The target is a putative quinol monooxygenase from Alphaproteobacteria, and the sequence used here may be a single domain of it. The site is a largely helical stretch of its surface together with a neighboring strand.

Target sequence: MSAIVHVVAVLETKPGTRDAVLAAFADNLPAVLAEKGCLKYVPTVDTETSAAPYGPDTIVVIEEWETQGDLDAHAVAPHMAKFSQRIGDHIIGRRIHVMTQA

The starting design is an 85-residue minibinder: DDEDEEVLIIFKLLKKFLETYGDDEAEEFYEEHEEAYEKFKEDGDLDAFKEVLKKLKEEYDFGGLFYLEQRLKRYERKQRKKKKQ

Computed backbone of the complex, before any changes:
């Protein structure tokens, strides 16, 4: 029985560009949520009251995929390529953490 | 054996990327990818594949290519522990 694949993707954006990247996420979200095996795909930012904030230029994407194969397909999907092209000038750092239930 | 499966998955994903996003200009990358796969099958050499991935990242700045690179780095770390070349 395979475990759900959890992802924490941390994106660092150039100062002043985070809202544009968030708009790109919003536009791409219907396509991602329609992907086979997409259980959760949530771009997040700090709450205004966070005691340990990531900061004003960071987006943390919280994801769940039914299988590793579904996450693999997501990585090479045409809409993700389009999304990447739209935001590439704004992104200065990426960290992708692929996790499994302990 | 499980490590060989990991590399084969990475080759298949890049092939899928080229098939899905490739246009007429992508045919050269496809040929280089197939040559890199044959070199890996012959002697386990990944240098040609890494060069294809590098060129693709320069041409297409996609998060998916970053993901594939991370999977390849995981494989290479495992091979260094085995002292495989």
């Amino acid at each position: 029985m395979s475990a759900i694949v959890h992802v924490v993707a941390v994106l660092e954006t150039k100062p002043g560009t985070r809202d544009a990247v968030l708009a790109a996420f919003a536009d791409n979200l219907p396509a991602v949520l329609a992907e086979k095996g997409c259980l959760k795909y949530v771009p997040t930012v700090d709450t205004e009251t966070s005691a340990a904030p990531y900061g004003p230029d960071t987006i943390v994407v919280i994801e769940e995929w039914e299988t590793q194969g579904d996450l693999d397909a997501h990585a090479v999907a045409p809409h993700m390529a389009k999304f990447s092209q739209r935001i590439g000038d704004h992104i200065i750092g990426r960290r992708i953490h692929v996790m499994t239930q302990a | 054996d499980d490590e060989d499966e990991e590399v084969l998955i990475i080759f298949k994903l890049l092939k899928k990327f080229l098939e899905t996003y490739g246009d007429d200009e992508a045919e050269e990358f496809y040929e280089e990818h197939e040559e890199a796969y044959e070199k890996f099958k012959e002697d386990g050499d990944l240098d040609a594949f890494k060069e294809v991935l590098k060129k693709l990242k320069e041409e297409y700045d996609f998060g998916g290519l970053f993901y594939l690179e991370q999977r390849l780095k995981r494989y290479e770390r495992k091979q260094r522990k085995k002292k495989k070349q």

All structures and binding outcomes described here are computed, and none comes from an experiment. Each mutant is made from the best design so far and compared with it.

The first swap is L to Q at position 13, in the binder's first helix, where the leucine rests against target D72. Predicted binding is far weaker, and the mutant cannot be placed reliably on the target. A polar side chain might seem a natural neighbor for an aspartate, but the leucine probably supplies nonpolar packing that glutamine cannot replace.

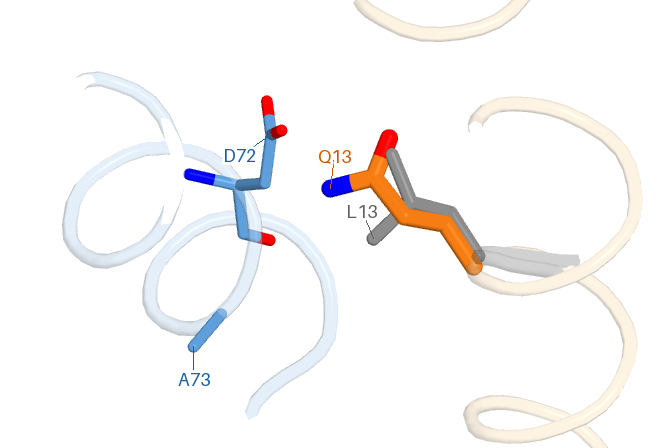
L to Q at position 13, overlaid on the earlier design's pose, with the old side chain gray, the new one orange and target D72 and A73 blue. These views use one predicted model apiece and draw its polar contacts as dashes; the text counts only contacts that most of the models share.

Next comes G to H at position 63, in the binder's fourth helix, where the glycine only grazes target S84 and R94. This swap is expected to reduce affinity. No dependable binding arrangement emerges, perhaps because there is too little room for an imidazole ring so close to the target.

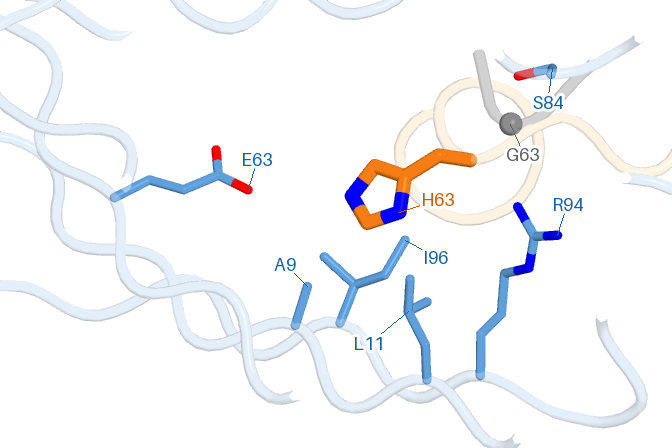
G to H at position 63, with target residues including S84, R94 and I96.

A double mutant combines F to K at position 17 with G to N at position 64. The old residues lightly brush target V76 and A75, respectively. The pair is predicted to destabilize the complex greatly, leaving no well-defined docking. Both swaps bring polar groups toward a nonpolar patch, which may be the trouble, though their effects cannot be separated.

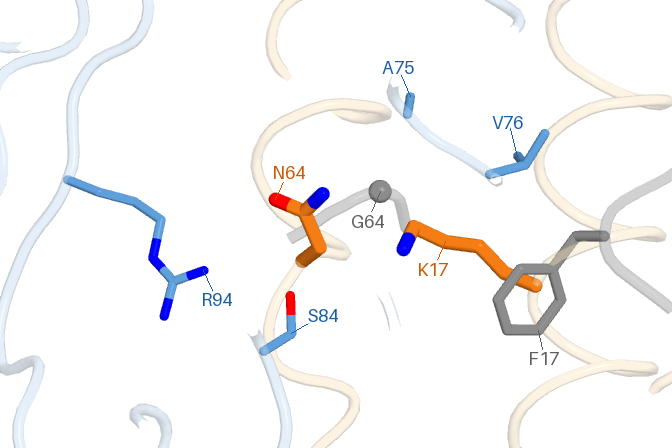
F to K at position 17 and G to N at position 64, with target A75, V76, S84 and R94.

Binder Y67 hydrogen-bonds to target Q68 and D72 and lies against L71, D72 and A75. With Y to I at position 67, predicted affinity is much lower, and the binder's placement becomes uncertain. Isoleucine keeps the hydrophobic character but lacks both the ring's reach and the hydroxyl, so it presumably cannot serve this mixed polar and nonpolar surface.

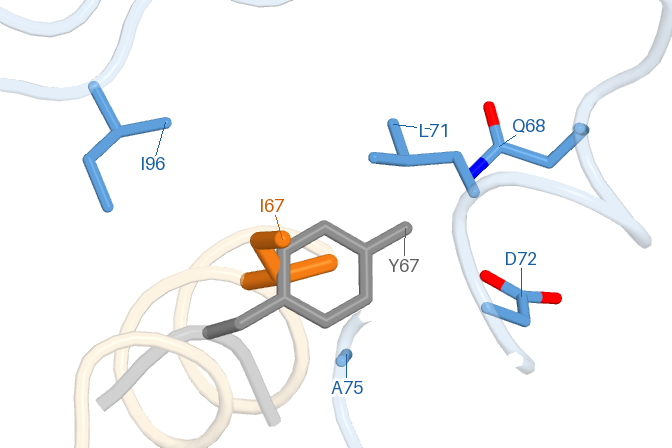
Y to I at position 67, with target Q68, L71, D72, A75 and I96.

Next door, F to R at position 66 replaces a ring that leans on R94 and I96 of the target strand. The swap is expected to reduce affinity sharply. There is no trustworthy complex to inspect, but a positive charge beside target R94, together with the loss of nonpolar packing, is a likely cause.

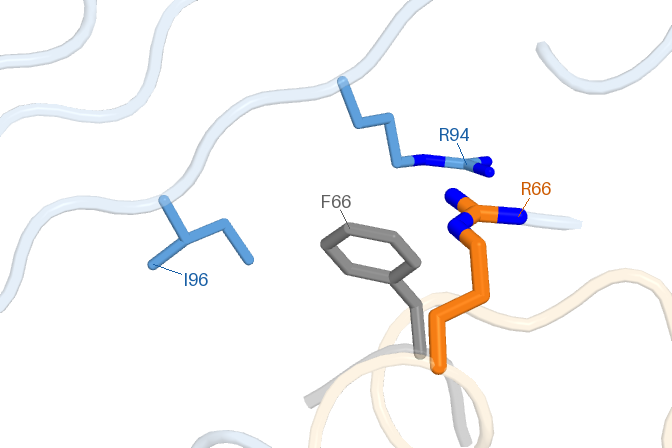
F to R at position 66, overlaid on the earlier design's pose, with target R94 and I96.

In the loop before the binder's fourth helix, F to D at position 62 changes a residue that sits against target S84 and Q85. Predicted binding is stronger, and this becomes the best design so far. The aspartate keeps contact with S84 and adds a hydrogen bond to it, while binder D61 gains contact with target G88. A small hydrogen-bond acceptor seems to suit this polar spot better than a bulky ring does.

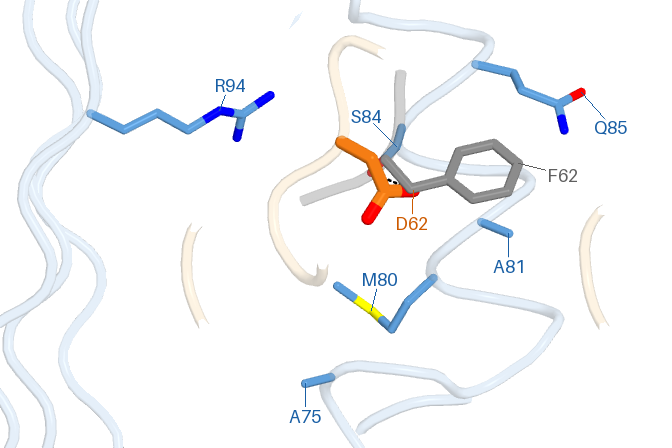
F to D at position 62, with target residues including A81, S84, Q85 and R94.

From that design, D to N at position 62 alters the side chain now hydrogen-bonded to target S84. Predicted affinity is lower, so D62 stays. Asparagine still touches S84 but makes no hydrogen bond, and binder Y21 loses contact with target Q85. Since the two side chains are nearly the same size, the carboxylate's strength as an acceptor probably makes the difference.

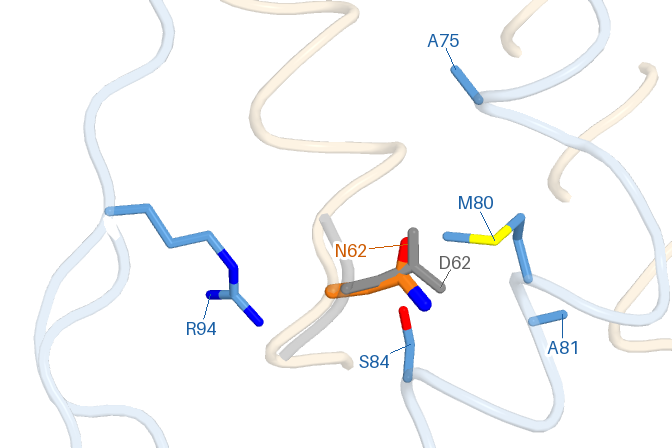
D to N at position 62, with target residues including M80, A81, S84 and R94.

Another mutant pairs D to N at position 61 with G to A at position 64. Binder D61 touches target G88 and forms a salt bridge with R94, while binder G64 just reaches target A75. Together the swaps are predicted to stabilize the complex, and both are carried forward. N61 keeps the G88 contact, hydrogen-bonds to the target backbone at G88 and I91, and bonds to R94 through both its side chain and its backbone. A64 skims target A75 and V76. An amide can donate hydrogen bonds where a carboxylate cannot, and alanine favors a helix more than glycine does, so either swap or both could be responsible.

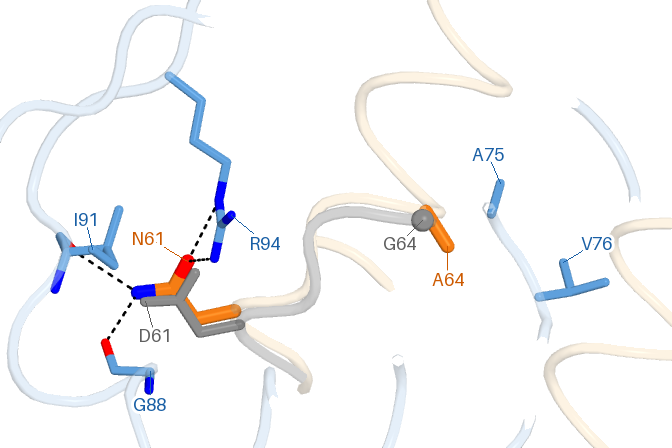
D to N at position 61 and G to A at position 64, with target A75, V76, G88, I91 and R94.

Back in the binder's first helix, L to V at position 14 changes a residue with no lasting contact with the target. The swap is expected to enhance affinity, and V14 joins the best design so far. Valine makes no lasting contact either, so the interface contacts do not explain the gain.

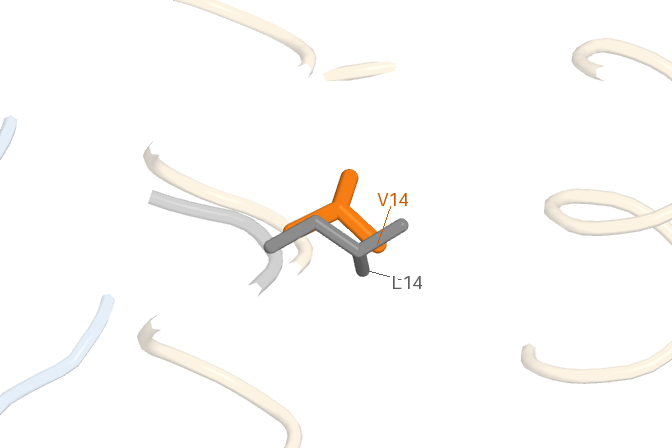
L to V at position 14, with no target residue near enough to be drawn.

In this design binder F66 rests on target R94. With F to Y at position 66, predicted affinity is essentially unchanged, and the phenylalanine is retained. The tyrosine lies against both R94 and I96. Set beside the arginine mutant, this suggests that the strand accommodates an aromatic ring and is indifferent to an added hydroxyl.

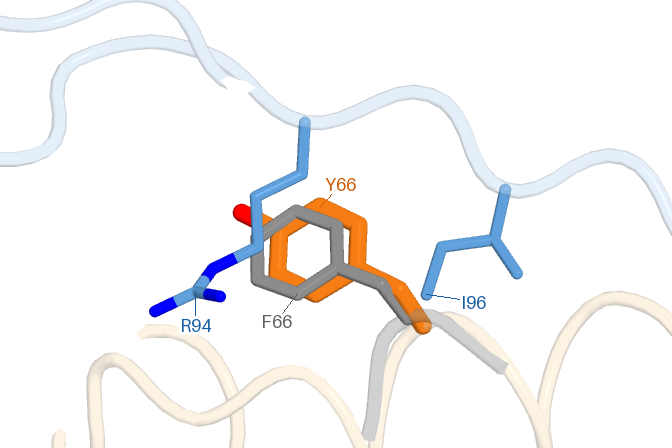
F to Y at position 66, with target R94 and I96.

The swap F to V at position 17 shrinks a side chain that makes only glancing contact with target V76. Predicted binding is weaker. The valine and binder L13 both settle against V76, but binder T20 loses its hydrogen bond to the V76 backbone, and binder N61 no longer packs against target G88. The large ring may matter mostly for holding its neighbors in position.

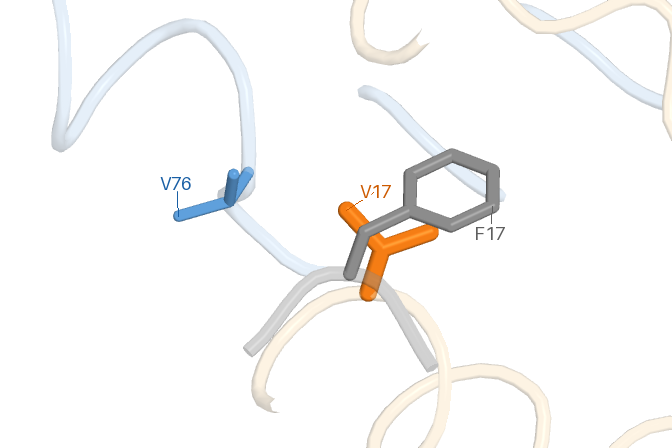
F to V at position 17, with target V76.

The next mutant joins F to A at position 17 with Q to V at position 70. Binder F17 grazes target V76, and binder Q70 hydrogen-bonds to the backbone of target I96. The combination is predicted to destabilize the complex. A17 has no persistent target contact, and V70, whose side chain cannot hydrogen-bond, only brushes target I96 and V98. Binder T20 loses its hold on target V76 and P78, and binder Y21 leaves target A81. New contacts from binder L13 to target V76 and from binder R74 to target Q68 apparently do not compensate.

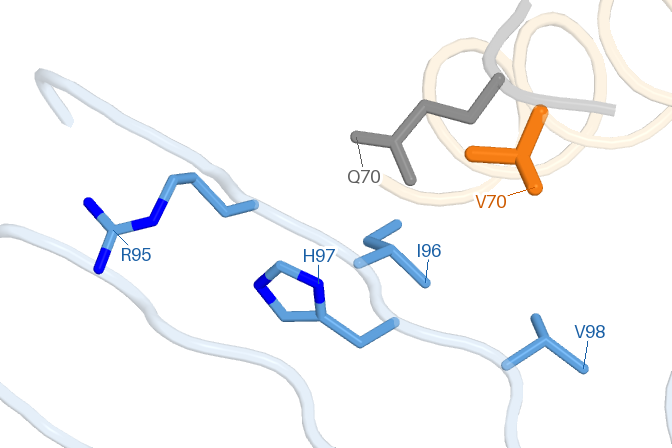
Q to V at position 70, with target R95, I96, H97 and V98.

Made alone, F to A at position 17 removes the ring near target V76 while leaving binder Q70 intact. Predicted affinity is again lower than for the best design so far. The alanine barely reaches V76 and binder L13 gains contact there, but the T20 hydrogen bond is lost, as is the packing of binder Y21 on target Q85 and of binder N61 on target G88. This supports a positioning role for F17 and leaves the separate cost of changing Q70 unknown.

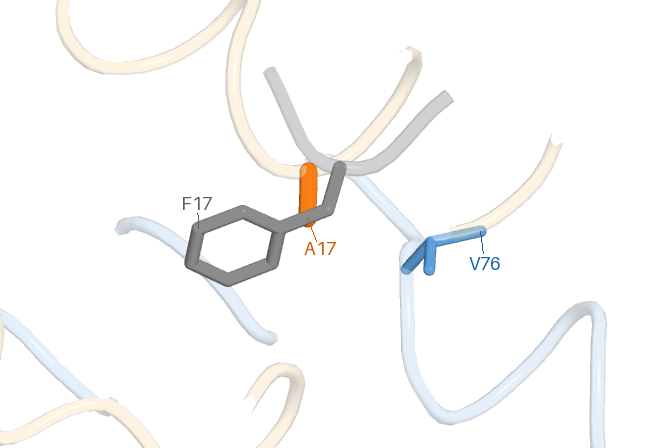
F to A at position 17, with target V76.

Where the loop meets the fourth helix, D to S at position 62 comes with G to A at position 63. The aspartate hydrogen-bonds to target S84, and the glycine lightly touches target S84, R94 and I96. These swaps are expected to reduce affinity. S62 makes only faint contact with S84 and R94, and A63 with R94 and I96. The missing hydrogen bond would fit the asparagine result at 62, and crowding would fit the histidine result at 63, but neither cause is isolated.

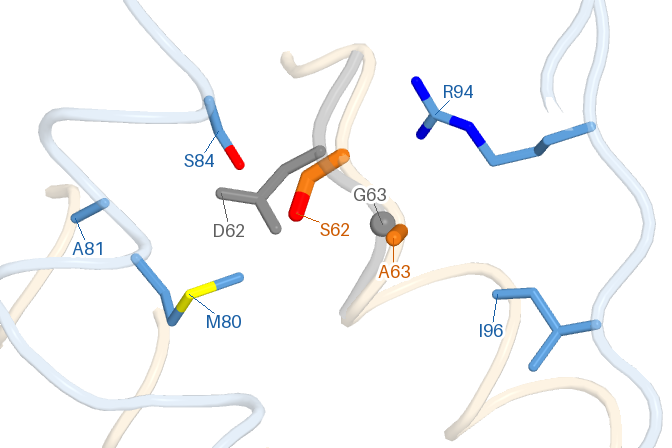
D to S at position 62 and G to A at position 63, with target M80, A81, S84, R94 and I96.

Farther along that helix, F to L at position 66 is combined with R to H at position 71. Binder F66 lies on target R94, while binder R71 touches target Q68 and forms a salt bridge with D72. For this mutant, predicted binding is weaker. Leucine still packs against R94 and I96, whereas histidine scarcely reaches Q68 and the salt bridge is gone. Losing that charge pair is a plausible cause, although losing the ring at 66 may contribute.

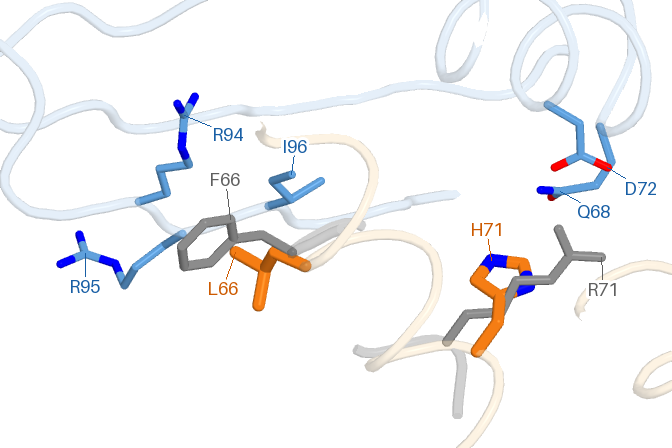
F to L at position 66 and R to H at position 71, with target Q68, D72, R94, R95 and I96.

Binder Y21 spans target A81 and Q85. Swapping Y to Q at position 21 is predicted to destabilize the complex. Glutamine hydrogen-bonds to Q85 and binder L13 gains contact with target V76, but the ring's packing disappears, along with that of binder N61 on target G88. An exposed hydrogen bond, competing with water, is probably worth less here than broad aromatic contact.

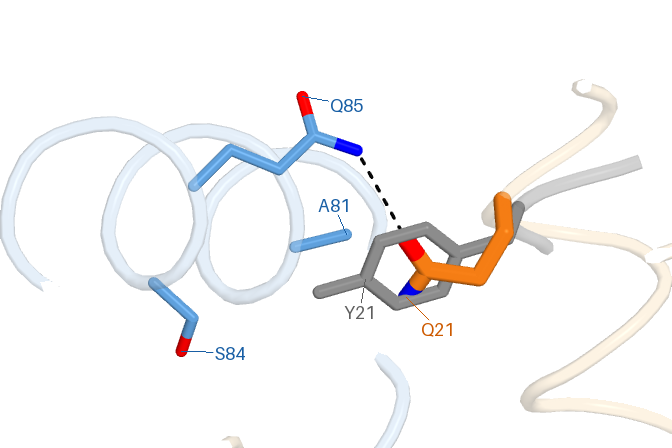
Y to Q at position 21, with target A81, S84 and Q85.

Also in the first helix, E to L at position 3 is paired with T to N at position 20. Binder E3 has no sustained target contact, while binder T20 hydrogen-bonds to the backbone of target V76 and touches P78. Predicted affinity stays about the same, and neither swap is kept. L3 remains off the interface, N20 preserves both of the threonine's interactions and also reaches target A81, and binder L13 gains contact with V76. Asparagine appears able to do the threonine's job.

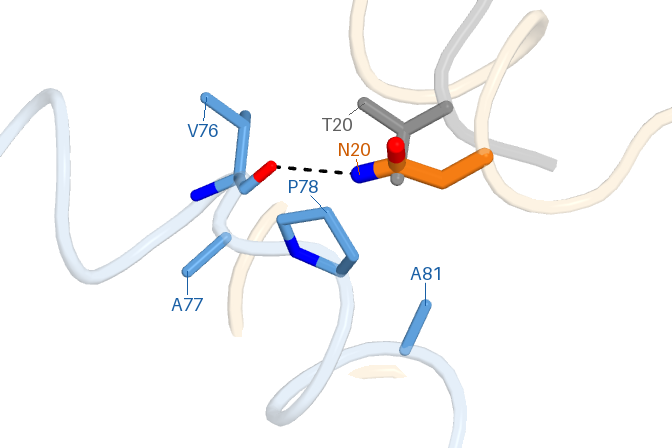
T to N at position 20, with target V76, A77, P78 and A81.

The best design overall carries L to V at position 14, D to N at position 61, F to D at position 62 and G to A at position 64. Its predicted binding is far stronger than the starting design's, and its interface is modelled with confidence.

Final sequence: DDEDEEVLIIFKLVKKFLETYGDDEAEEFYEEHEEAYEKFKEDGDLDAFKEVLKKLKEEYNDGALFYLEQRLKRYERKQRKKKKQ

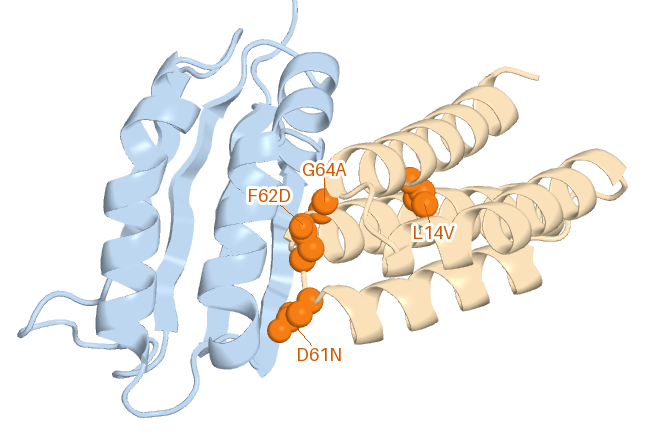
The whole final complex, with the target pale blue, the binder pale orange and side chains that differ from the start shown as orange spheres.

For this target, the predictions favor a polar binder loop working with two helices that supply most of the packing. In the loop, they favor an aspartate at 62 to accept a hydrogen bond from target S84, and an asparagine at 61 to engage target G88, I91 and R94, though the latter was introduced only alongside alanine at 64. The fourth helix does best with small residues at 63 and 64, an aromatic ring at 66 over target R94, and tyrosine at 67 against target L71, D72 and A75. Binder Q70 bonds to the target strand's backbone and binder R71 pairs with target D72; both look worth keeping, on the evidence of double mutants alone.

In the first helix, the predictions favor leucine at 13, valine at 14, aromatic rings at 17 and 21, and a small hydrogen-bonding side chain at 20, while the unvaried K16 rests on target V76. They argue against a positive charge at 66, bulk at 63, glutamine at 13 or 21, and trimming the rings at 17 or 67, even though the ring at 17 hardly touches the target.